Biochemist: The target is a Streptomyces zinc finger CGNR domain-containing protein, with this sequence: MTTSTATTDLRTITTLWPALQDTLDGLGTQSWPPAGRADLLRALDTRDADEVETDRRRAVLRRAAERSPEQIGTVNAPIDLRVYDTMRLVETTLVHLADTLAPQITRPAISHAPADWETRGWTAVDRALRNQCADDEQADPRRWRYVGLRTAEYAAGWLDARVRGMAGPFWMLTAAQLHHVEQVAAGCRDRVERALDLVTQERILDQPCSCGGRIVLRTGAGAPPMARCAGCERLWTMADTAAA

The starting design is a 75-residue minibinder: MAFLDYSPEDWKEYLWSLREAAPESEKSEELFKEFERDFKEFLEALEAGDDARVEAASERMIAVYRALSEERQEQ

Predicted complex (target, then binder):
């Protein structure tokens, strides 16, 4: 079975998406920004987009004003804001692609079986099947426009279904349409992976190694957790920790 | 589900939808005749349990489906 790069990229986005959400929810996050980040992000999620953007810009400017004037133009957005912005951008992009693609590939519902059905070699069982398909397609809410959830995960799944040619009131994508989905999916995957690289974190476990050294746990970036002793270099993996 | 995993009933639905949507042309009629021949081979291969023939017929039907889809878009 030949798999399009779009399928691989869309599924990778879906697989990595919970890691980004966990970062915003405070699970396995770095110690910066300060305590209370989950409450801040929750408040941001309940405000309109303009209010959220204004607060972000104000915070960036305040941090820049606390630096030398020579460095004001080099201020980076806090990692939490970059992850949030990446997730919103990728989600908007995938949903927009679905909105744009759906009317281009939606086909009309088939009609009920015609009067000359049997002269075409089809049976009464086929008539019943044809009429059921016609009724189902006429009622299908996916015809003519994207009506799926407006989330990155749902849109990625919808696009993947179209790339794979899954059943429904849709034509197979043309080569040009497939190429466009491939380009968008690749760009979105790159953004997700870059955001995960920003949130890779190390932390020291409370339990020391048997050698007495500090055990440093590395999490994030979509990779399985790994721990390493800074003293003796012993390594532990997720399989080791699950067995314990 | 990939097209290669489609049942005969799934392929009938696609055949019927393609027939109604495709423009009336000599090229479309030739493609539909090819699809119908390939579908008959698909059914015979399924009944015989010949997986290689099923896969070959499925690949030919997919190629015809793509050709009909692209002809519609060129309209």
């Amino acid at each position: 079975m030949t798999t399009s790069t779009a399928t691989t990229d869309l599924r990778t986005i879906t697989t990595l998406w919970p890691a980004l959400q966990d970062t915003l929810d405070g699970l396995g996050t770095q110690s910066w920004p300060p305590a209370g980040r989950a409450d801040l992000l929750r408040a941001l999620d309940t405000r309109d987009a303009d209010e959220v953007e204004t607060d972000r810009r104000r915070a960036v400017l305040r941090r820049a004003a606390e630096r030398s004037p020579e460095q004001i133009g080099t201020v980076n957005a806090p990692i939490d804001l970059r992850v949030y912005d990446t997730m919103r951008l990728v989600e908007t992009t995938l949903v927009h692609l679905a909105d744009t693609l759906a009317p281009q590939i939606t086909r009309p519902a088939i009609s009920h079986a015609p009067a000359d059905w049997e002269t075409r070699g089809w049976t009464a069982v086929d008539r019943a099947l044809r009429n059921q398909c016609a009724d189902d397609e006429q009622a299908d809410p996916r015809r003519w426009r994207y009506v799926g959830l407006r989330t990155a995960e749902y849109a990625a799944g919808w696009l993947d279904a179209r790339v794979r040619g899954m059943a429904g009131p849709f034509w197979m994508l043309t080569a040009a349409q497939l190429h466009h989905v491939e380009q968008v999916a690749a760009g979105c995957r790159d953004r997700v992976e870059r955001a995960l690289d920003l949130v890779t974190q190390e932390r020291i476990l409370d339990q020391p190694c048997s050698c007495g050294g500090r055990i440093v746990l590395r999490t994030g970036a979509g990779a399985p957790p790994m721990a390493r002793c800074a003293g003796c270099e012993r390594l532990w993996t997720m399989a080791d920790t699950a067995a314990a | 589900m990939a097209f290669l995993d489609y049942s005969p009933e799934d392929w009938k639905e696609y055949l019927w939808s393609l027939r109604e949507a495709a423009p009336e042309s000599e090229k479309s009629e030739e493609l539909f005749k090819e699809f119908e021949r390939d579908f008959k081979e698909f059914l015979e291969a399924l009944e015989a349990g010949d997986d290689a023939r099923v896969e070959a017929a499925s690949e030919r039907m997919i190629a015809v489906y793509r050709a009909l889809s692209e002809e519609r878009q060129e309209q």

Where does it sit?

Structural biologist: Its first helix lies along the target's Arg107, Ser111, Trp122 and Arg130, while its N-terminal loop and third helix meet the target loop containing Trp171 and Met172. All structures and binding effects here are computed predictions, not measurements.

Biochemist: How do F3Y and E74S affect the favourability of binding?

Structural biologist: It is predicted to be unaffected. Binder Phe3 rests on target Gly165 and Met172, whereas tyrosine only grazes Met1 and Arg164. Binder Leu4 and Tyr6 reach Gly165 instead, perhaps compensating. Position 74 makes no lasting contact either way. The starting design remains the reference.

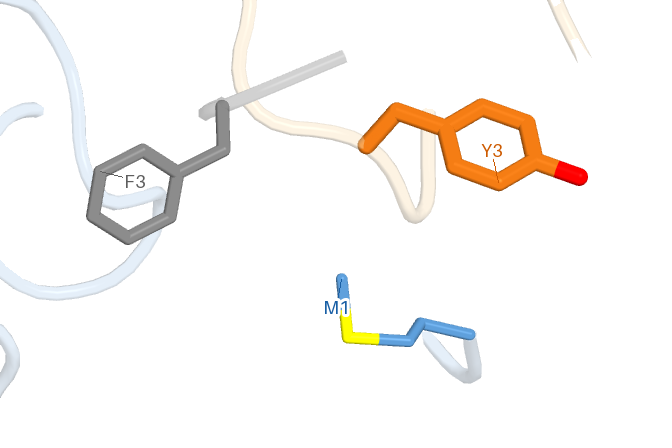
F3Y near target Met1, with the old binder superimposed on the new pose, the old side chain gray, the new orange and target residues blue. Only one of the repeated predictions is pictured each time, with dashes for its possible hydrogen bonds; the text goes by what most predictions agree on, which may be fewer bonds.

Biochemist: Is the variant with R19E and L68F a poorer binder than the reference?

Structural biologist: No, a better one, by prediction. Neither original residue holds the target. Now binder Glu19 forms salt bridges with target Arg120 and Arg130, replacing a like charge, and binder Phe68 lies against target Trp171. Either could explain the gain, and both enter the reference.

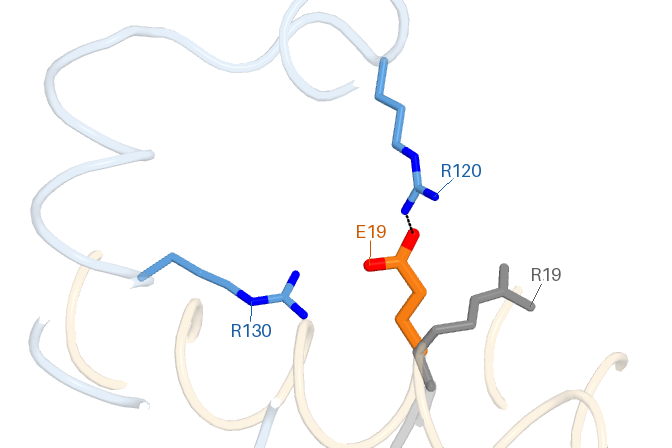
R19E beside target Arg120 and Arg130.

Biochemist: Would E19F leave binding unaffected?

Structural biologist: No, predicted binding drops sharply, and no reliable pose emerges. Phenylalanine cannot make salt bridges with the target's two arginines, which suggests the negative charge matters. Glu19 stays.

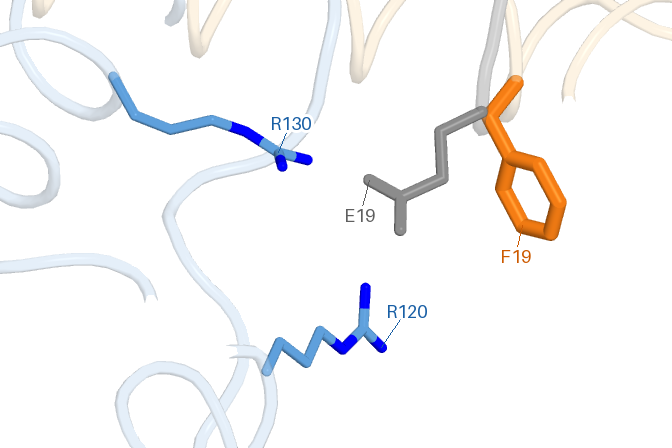
E19F superimposed on the earlier pose, with target Arg120 and Arg130.

Biochemist: Are R66L and R72M likely to strengthen binding?

Structural biologist: No, they look neutral in the model, and neither is kept. Binder Leu66 contacts target Met172 and binder Met72 contacts target Trp171, just as the arginines do. These positions seem to offer nonpolar surface, with no need for charge.

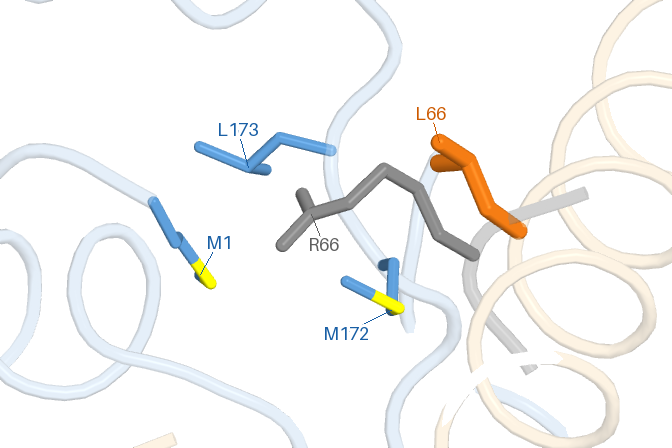
R66L with target Met1, Met172 and Leu173.

Biochemist: Does binding rise after A2Y and R66V?

Structural biologist: No, the prediction stays flat, so the reference stands. Binder Ala2 only brushes target Met166, while tyrosine lies on Arg164, Gly165 and Met172. Binder Val66 keeps the Met172 contact. More contact does not guarantee a gain.

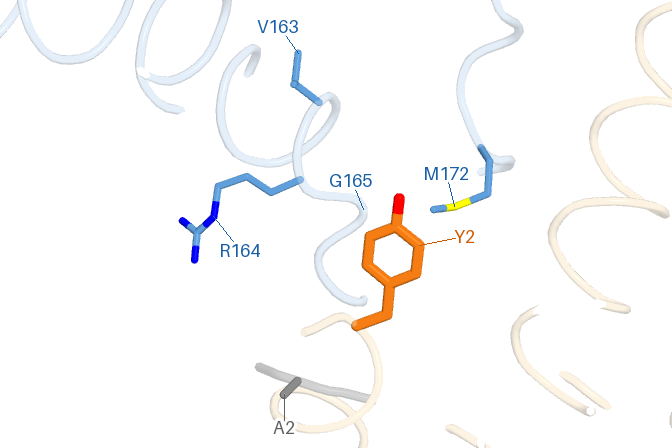
A2Y with target Arg164, Gly165 and Met172, the old binder superimposed on the new pose.

Biochemist: What do Y14N and R72V do to the favourability of binding?

Structural biologist: It goes up in the prediction. In the reference, binder Tyr14 merely skims target Arg107, Ala167 and Gly168, whereas asparagine hydrogen-bonds to Arg107. Binder Val72 retains the contact with target Trp171. The new bond is a plausible cause, though not isolated. Both substitutions carry forward.

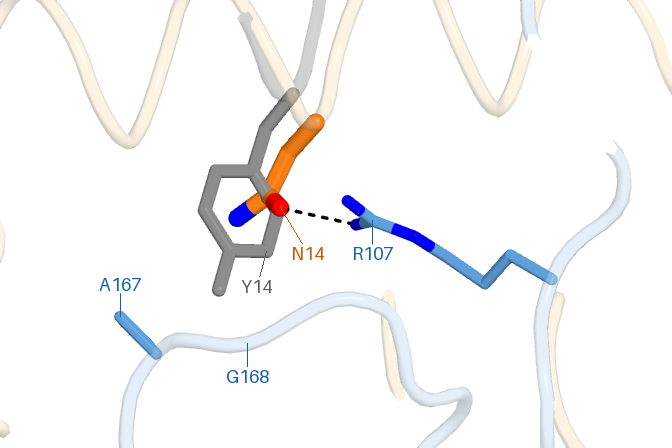
Y14N with target Arg107, Ala167 and Gly168.

Biochemist: Is the E20D variant a poorer binder?

Structural biologist: No, it is predicted to be better, and becomes the reference. Like glutamate, binder Asp20 hydrogen-bonds to the side chain and backbone of target Ser111 and pairs with Arg130, though it gives up packing against Ile110 and Ser111. Binder Trp16 gains contact with target Asp126. The shorter acid may make the same bonds with less flexibility to lose.

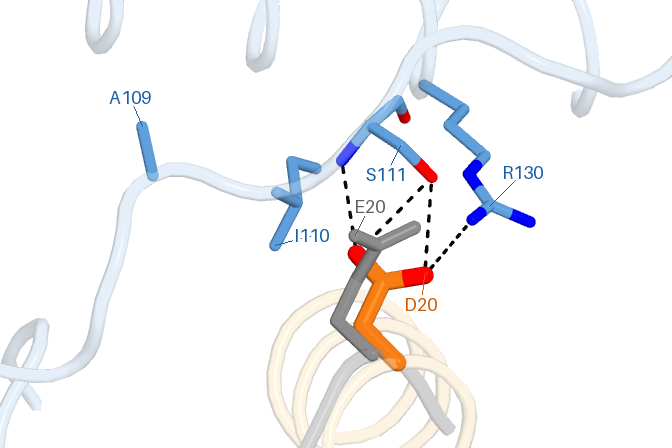
E20D with target Ile110, Ser111 and Arg130.

Biochemist: Is it true that S17A and E26P would leave binding unaffected?

Structural biologist: No, computed binding drops, and both are discarded. Binder Ala17 still touches target Arg107 but lacks serine's hydrogen bond, and binder Asn14 and Tyr65 lose their bonds to that arginine too. Position 26 stays off the interface, though proline could disturb its helix, so the cause is uncertain.

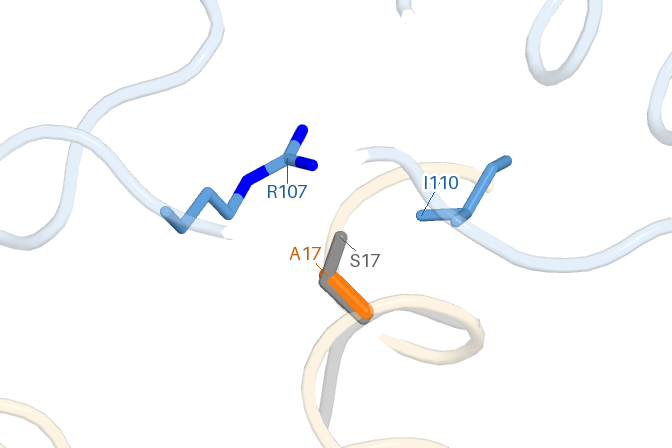
S17A with target Arg107 and Ile110.

Biochemist: Are F68E and E70Q likely to strengthen binding?

Structural biologist: No, they are expected to weaken it greatly, leaving no dependable pose. In the reference, which stands, binder Phe68 lies on target Trp171, and binder Glu70 touches target Thr174 and bonds to the Ala175 backbone. Replacing an aromatic ring with a charge seems the harsher change, but the effects are not separated.

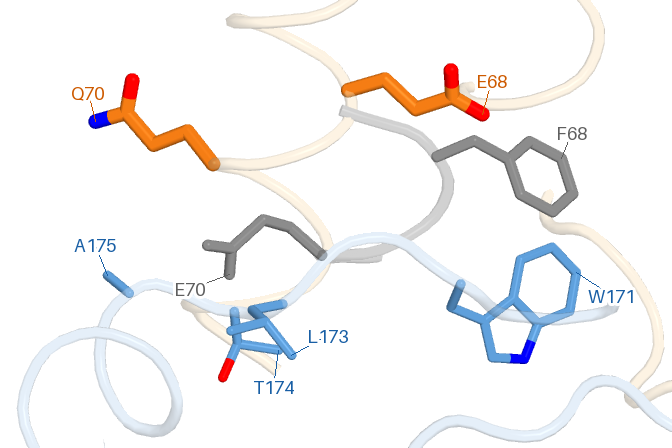
F68E and E70Q superimposed on the earlier pose, with target Trp171, Thr174 and Ala175.

Biochemist: Does binding rise with L15E and W16F?

Structural biologist: No, predicted binding falls steeply, with no trustworthy pose, so neither is adopted. Binder Leu15 and Trp16 both rest on target Trp122, and Trp16 also spans Asp126, Leu129 and Arg130. Adding a charge and shrinking the ring could each spoil that packing.

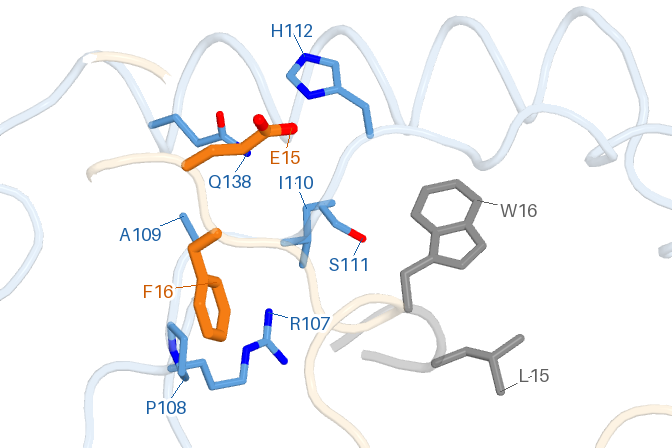
L15E and W16F superimposed on the earlier pose, with target Arg107, Ile110 and Ser111.

Biochemist: How does the favourability of binding respond to S17T and S69D?

Structural biologist: It goes far down in the model, and the reference holds. Binder Thr17 keeps serine's bond to target Arg107 and adds contact with Trp171, but binder Asn14 loses its Arg107 bond. Binder Asp69 still touches target Trp171, yet loses serine's packing and backbone hydrogen bond with Met172. Either site may be short of room.

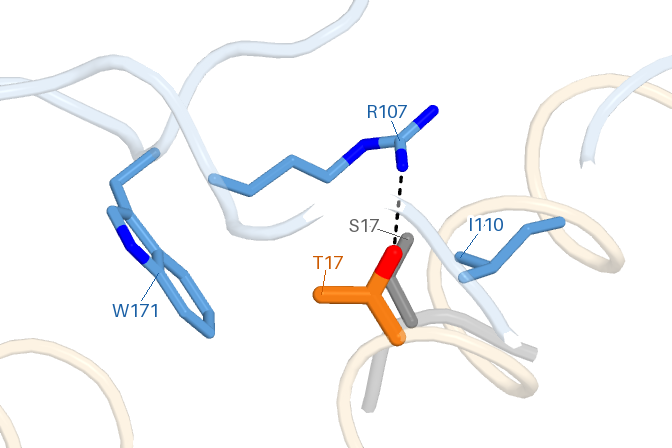
S17T with target Arg107, Ile110 and Trp171.

Biochemist: Is the variant with D20E and Y65Q a poorer binder?

Structural biologist: Yes, a poorer one by prediction, and it is set aside. Binder Glu20 keeps the polar bonds and again touches target Ile110. Binder Gln65 retains target Met172 but loses tyrosine's Trp171 contact and its bonds to Arg107 and the Phe170 backbone. That looks costly, though undoing E20D could itself explain the decline.

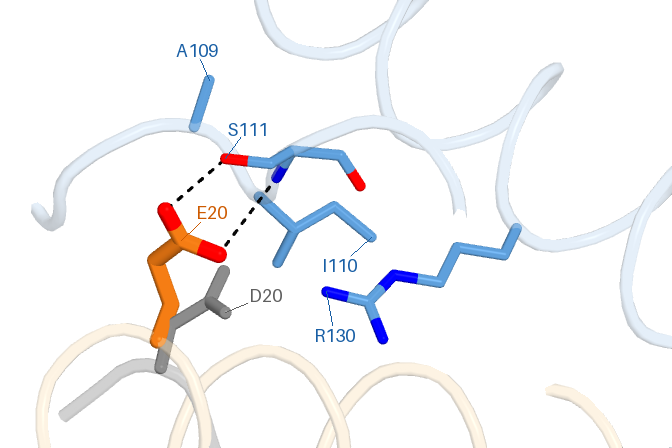
D20E with target Ile110, Ser111 and Arg130.

Biochemist: Would E13A and D20L leave binding unaffected?

Structural biologist: No, modelled binding drops, so neither stays. Binder Ala13 removes a like charge near target Glu137, but also most of glutamate's contact with Cys133. Binder Leu20 cannot make aspartate's bonds to target Ser111 and Arg130, and only brushes Pro108 to Ile110. Those lost bonds may outweigh any relief from repulsion.

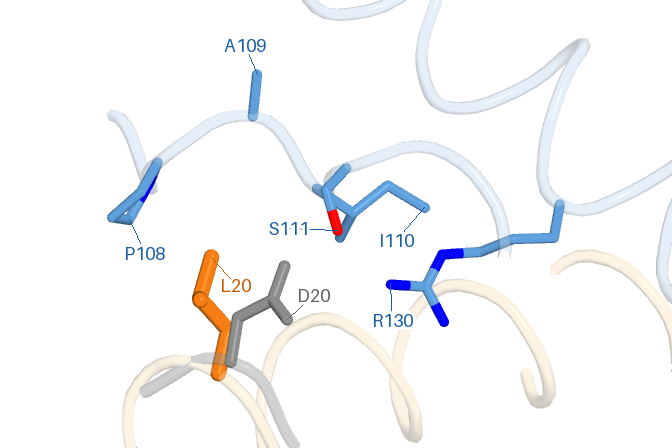
D20L with target Pro108 to Ser111 and Arg130.

Biochemist: Are E13W and E19I likely to strengthen binding?

Structural biologist: No, they are predicted to weaken it severely, and are not retained. Binder Trp13 trades the Cys133 contact for target Glu137, Gly168 and Pro169, hydrogen-bonding to Glu137 where glutamate would repel it. But binder Ile19 loses the salt bridges to target Arg120 and Arg130. That echoes E19F, although tryptophan may contribute.

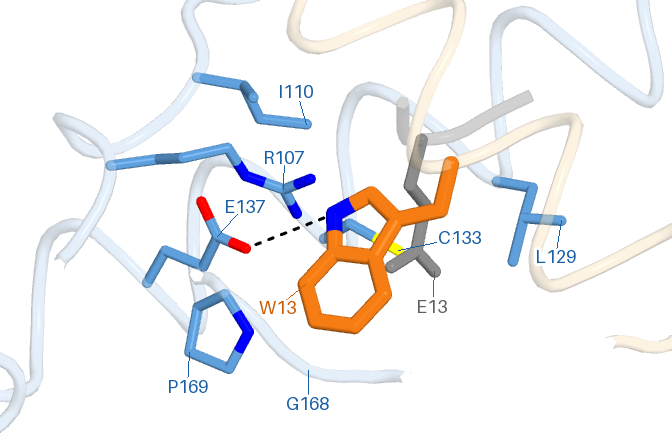
E13W with target Cys133, Glu137, Gly168 and Pro169.

Biochemist: Does binding rise after S17Q?

Structural biologist: No, it falls a long way in the prediction, so Ser17 stays. Glutamine keeps the bond to target Arg107 and adds contacts with Ile110 and Trp171, while binder Phe39 leaves target Trp122. The contacts alone hardly explain so large a loss; the longer side chain may crowd the site.

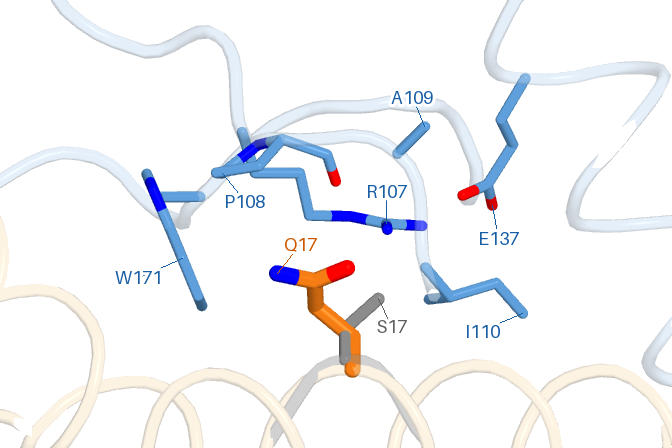
S17Q with target Arg107, Ile110 and Trp171.

Biochemist: How is the favourability of binding affected by Y6E and V72Y?

Structural biologist: The computed value goes down markedly, and the reference is unchanged. Binder Glu6 keeps target Ala167 but loses tyrosine's Met166 contact and its bond to the Gly165 backbone. Binder Tyr72 reaches target Pro108 as well as Trp171, and binder Ser17 loses its bond to target Arg107. Lost packing at 6 or extra bulk at 72 could be responsible.

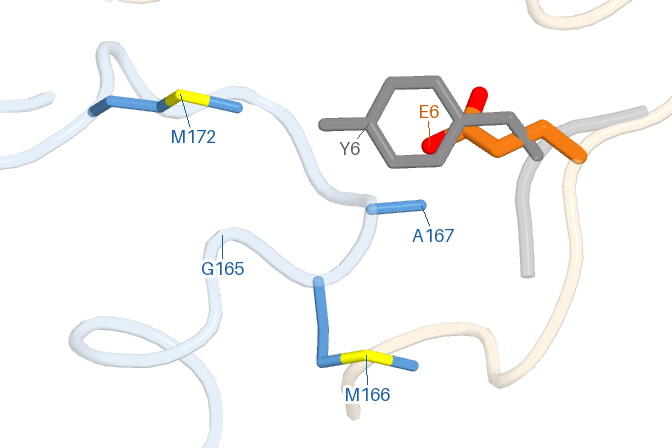
Y6E with target Gly165, Met166, Ala167 and Met172.

Biochemist: Is the L4E variant a poorer binder?

Structural biologist: No, it is predicted to be equivalent, and is not taken up. Neither leucine nor glutamate in this binder loop keeps contact with the target, which probably explains the tolerance.

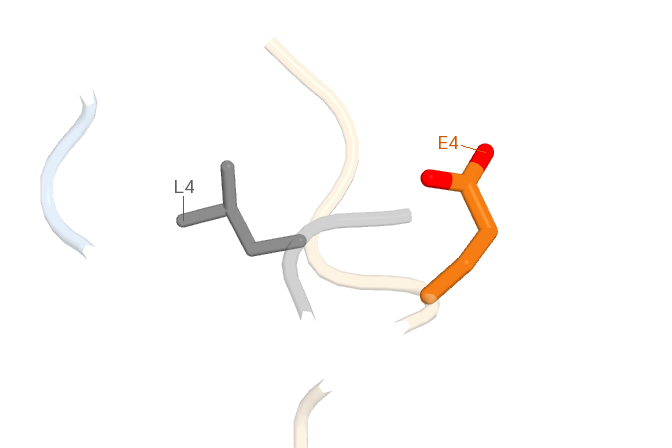
L4E, with the old binder superimposed on the new pose and no target residue close enough to draw.

Biochemist: Which design comes out best?

Structural biologist: The one carrying Y14N, R19E, E20D, L68F and R72V. It has a confidently modelled interface and is predicted to bind far better than the start: MAFLDYSPEDWKENLWSLEDAAPESEKSEELFKEFERDFKEFLEALEAGDDARVEAASERMIAVYRAFSEEVQEQ

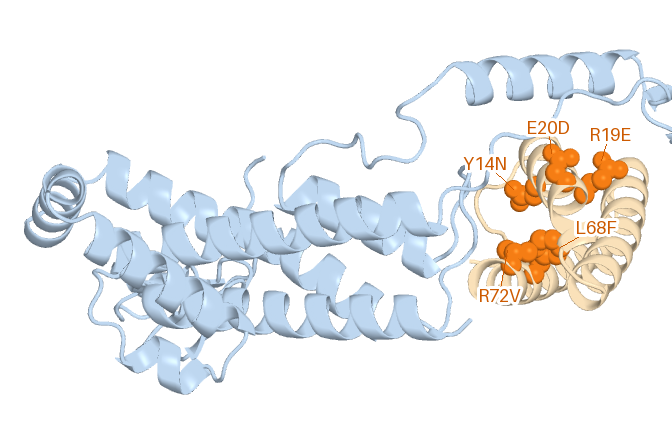
The final complex, with the target pale blue, the binder pale orange and side chains that differ from the start as orange spheres.

Biochemist: So what does this target want from a binder?

Structural biologist: The predictions favor acids facing its arginines: glutamate at binder position 19 for Arg120 and Arg130, and the shorter aspartate at 20 for Ser111 and Arg130. They favor small polar partners for target Arg107, namely binder Asn14 and Ser17.

The packing evidence comes from paired substitutions, so it is less certain. It points to binder Leu15 and Trp16 on target Trp122, binder Tyr6 along target Gly165 to Ala167, and binder Tyr65, Phe68, Ser69 and Val72 around target Trp171 and Met172. Binder positions 2 to 4, 66 and 74 look tolerant.

The predictions argue against hydrophobic residues at 19 or 20, anything larger than serine at 17, and acids in place of the packing residues at 6, 15, 68 or 69.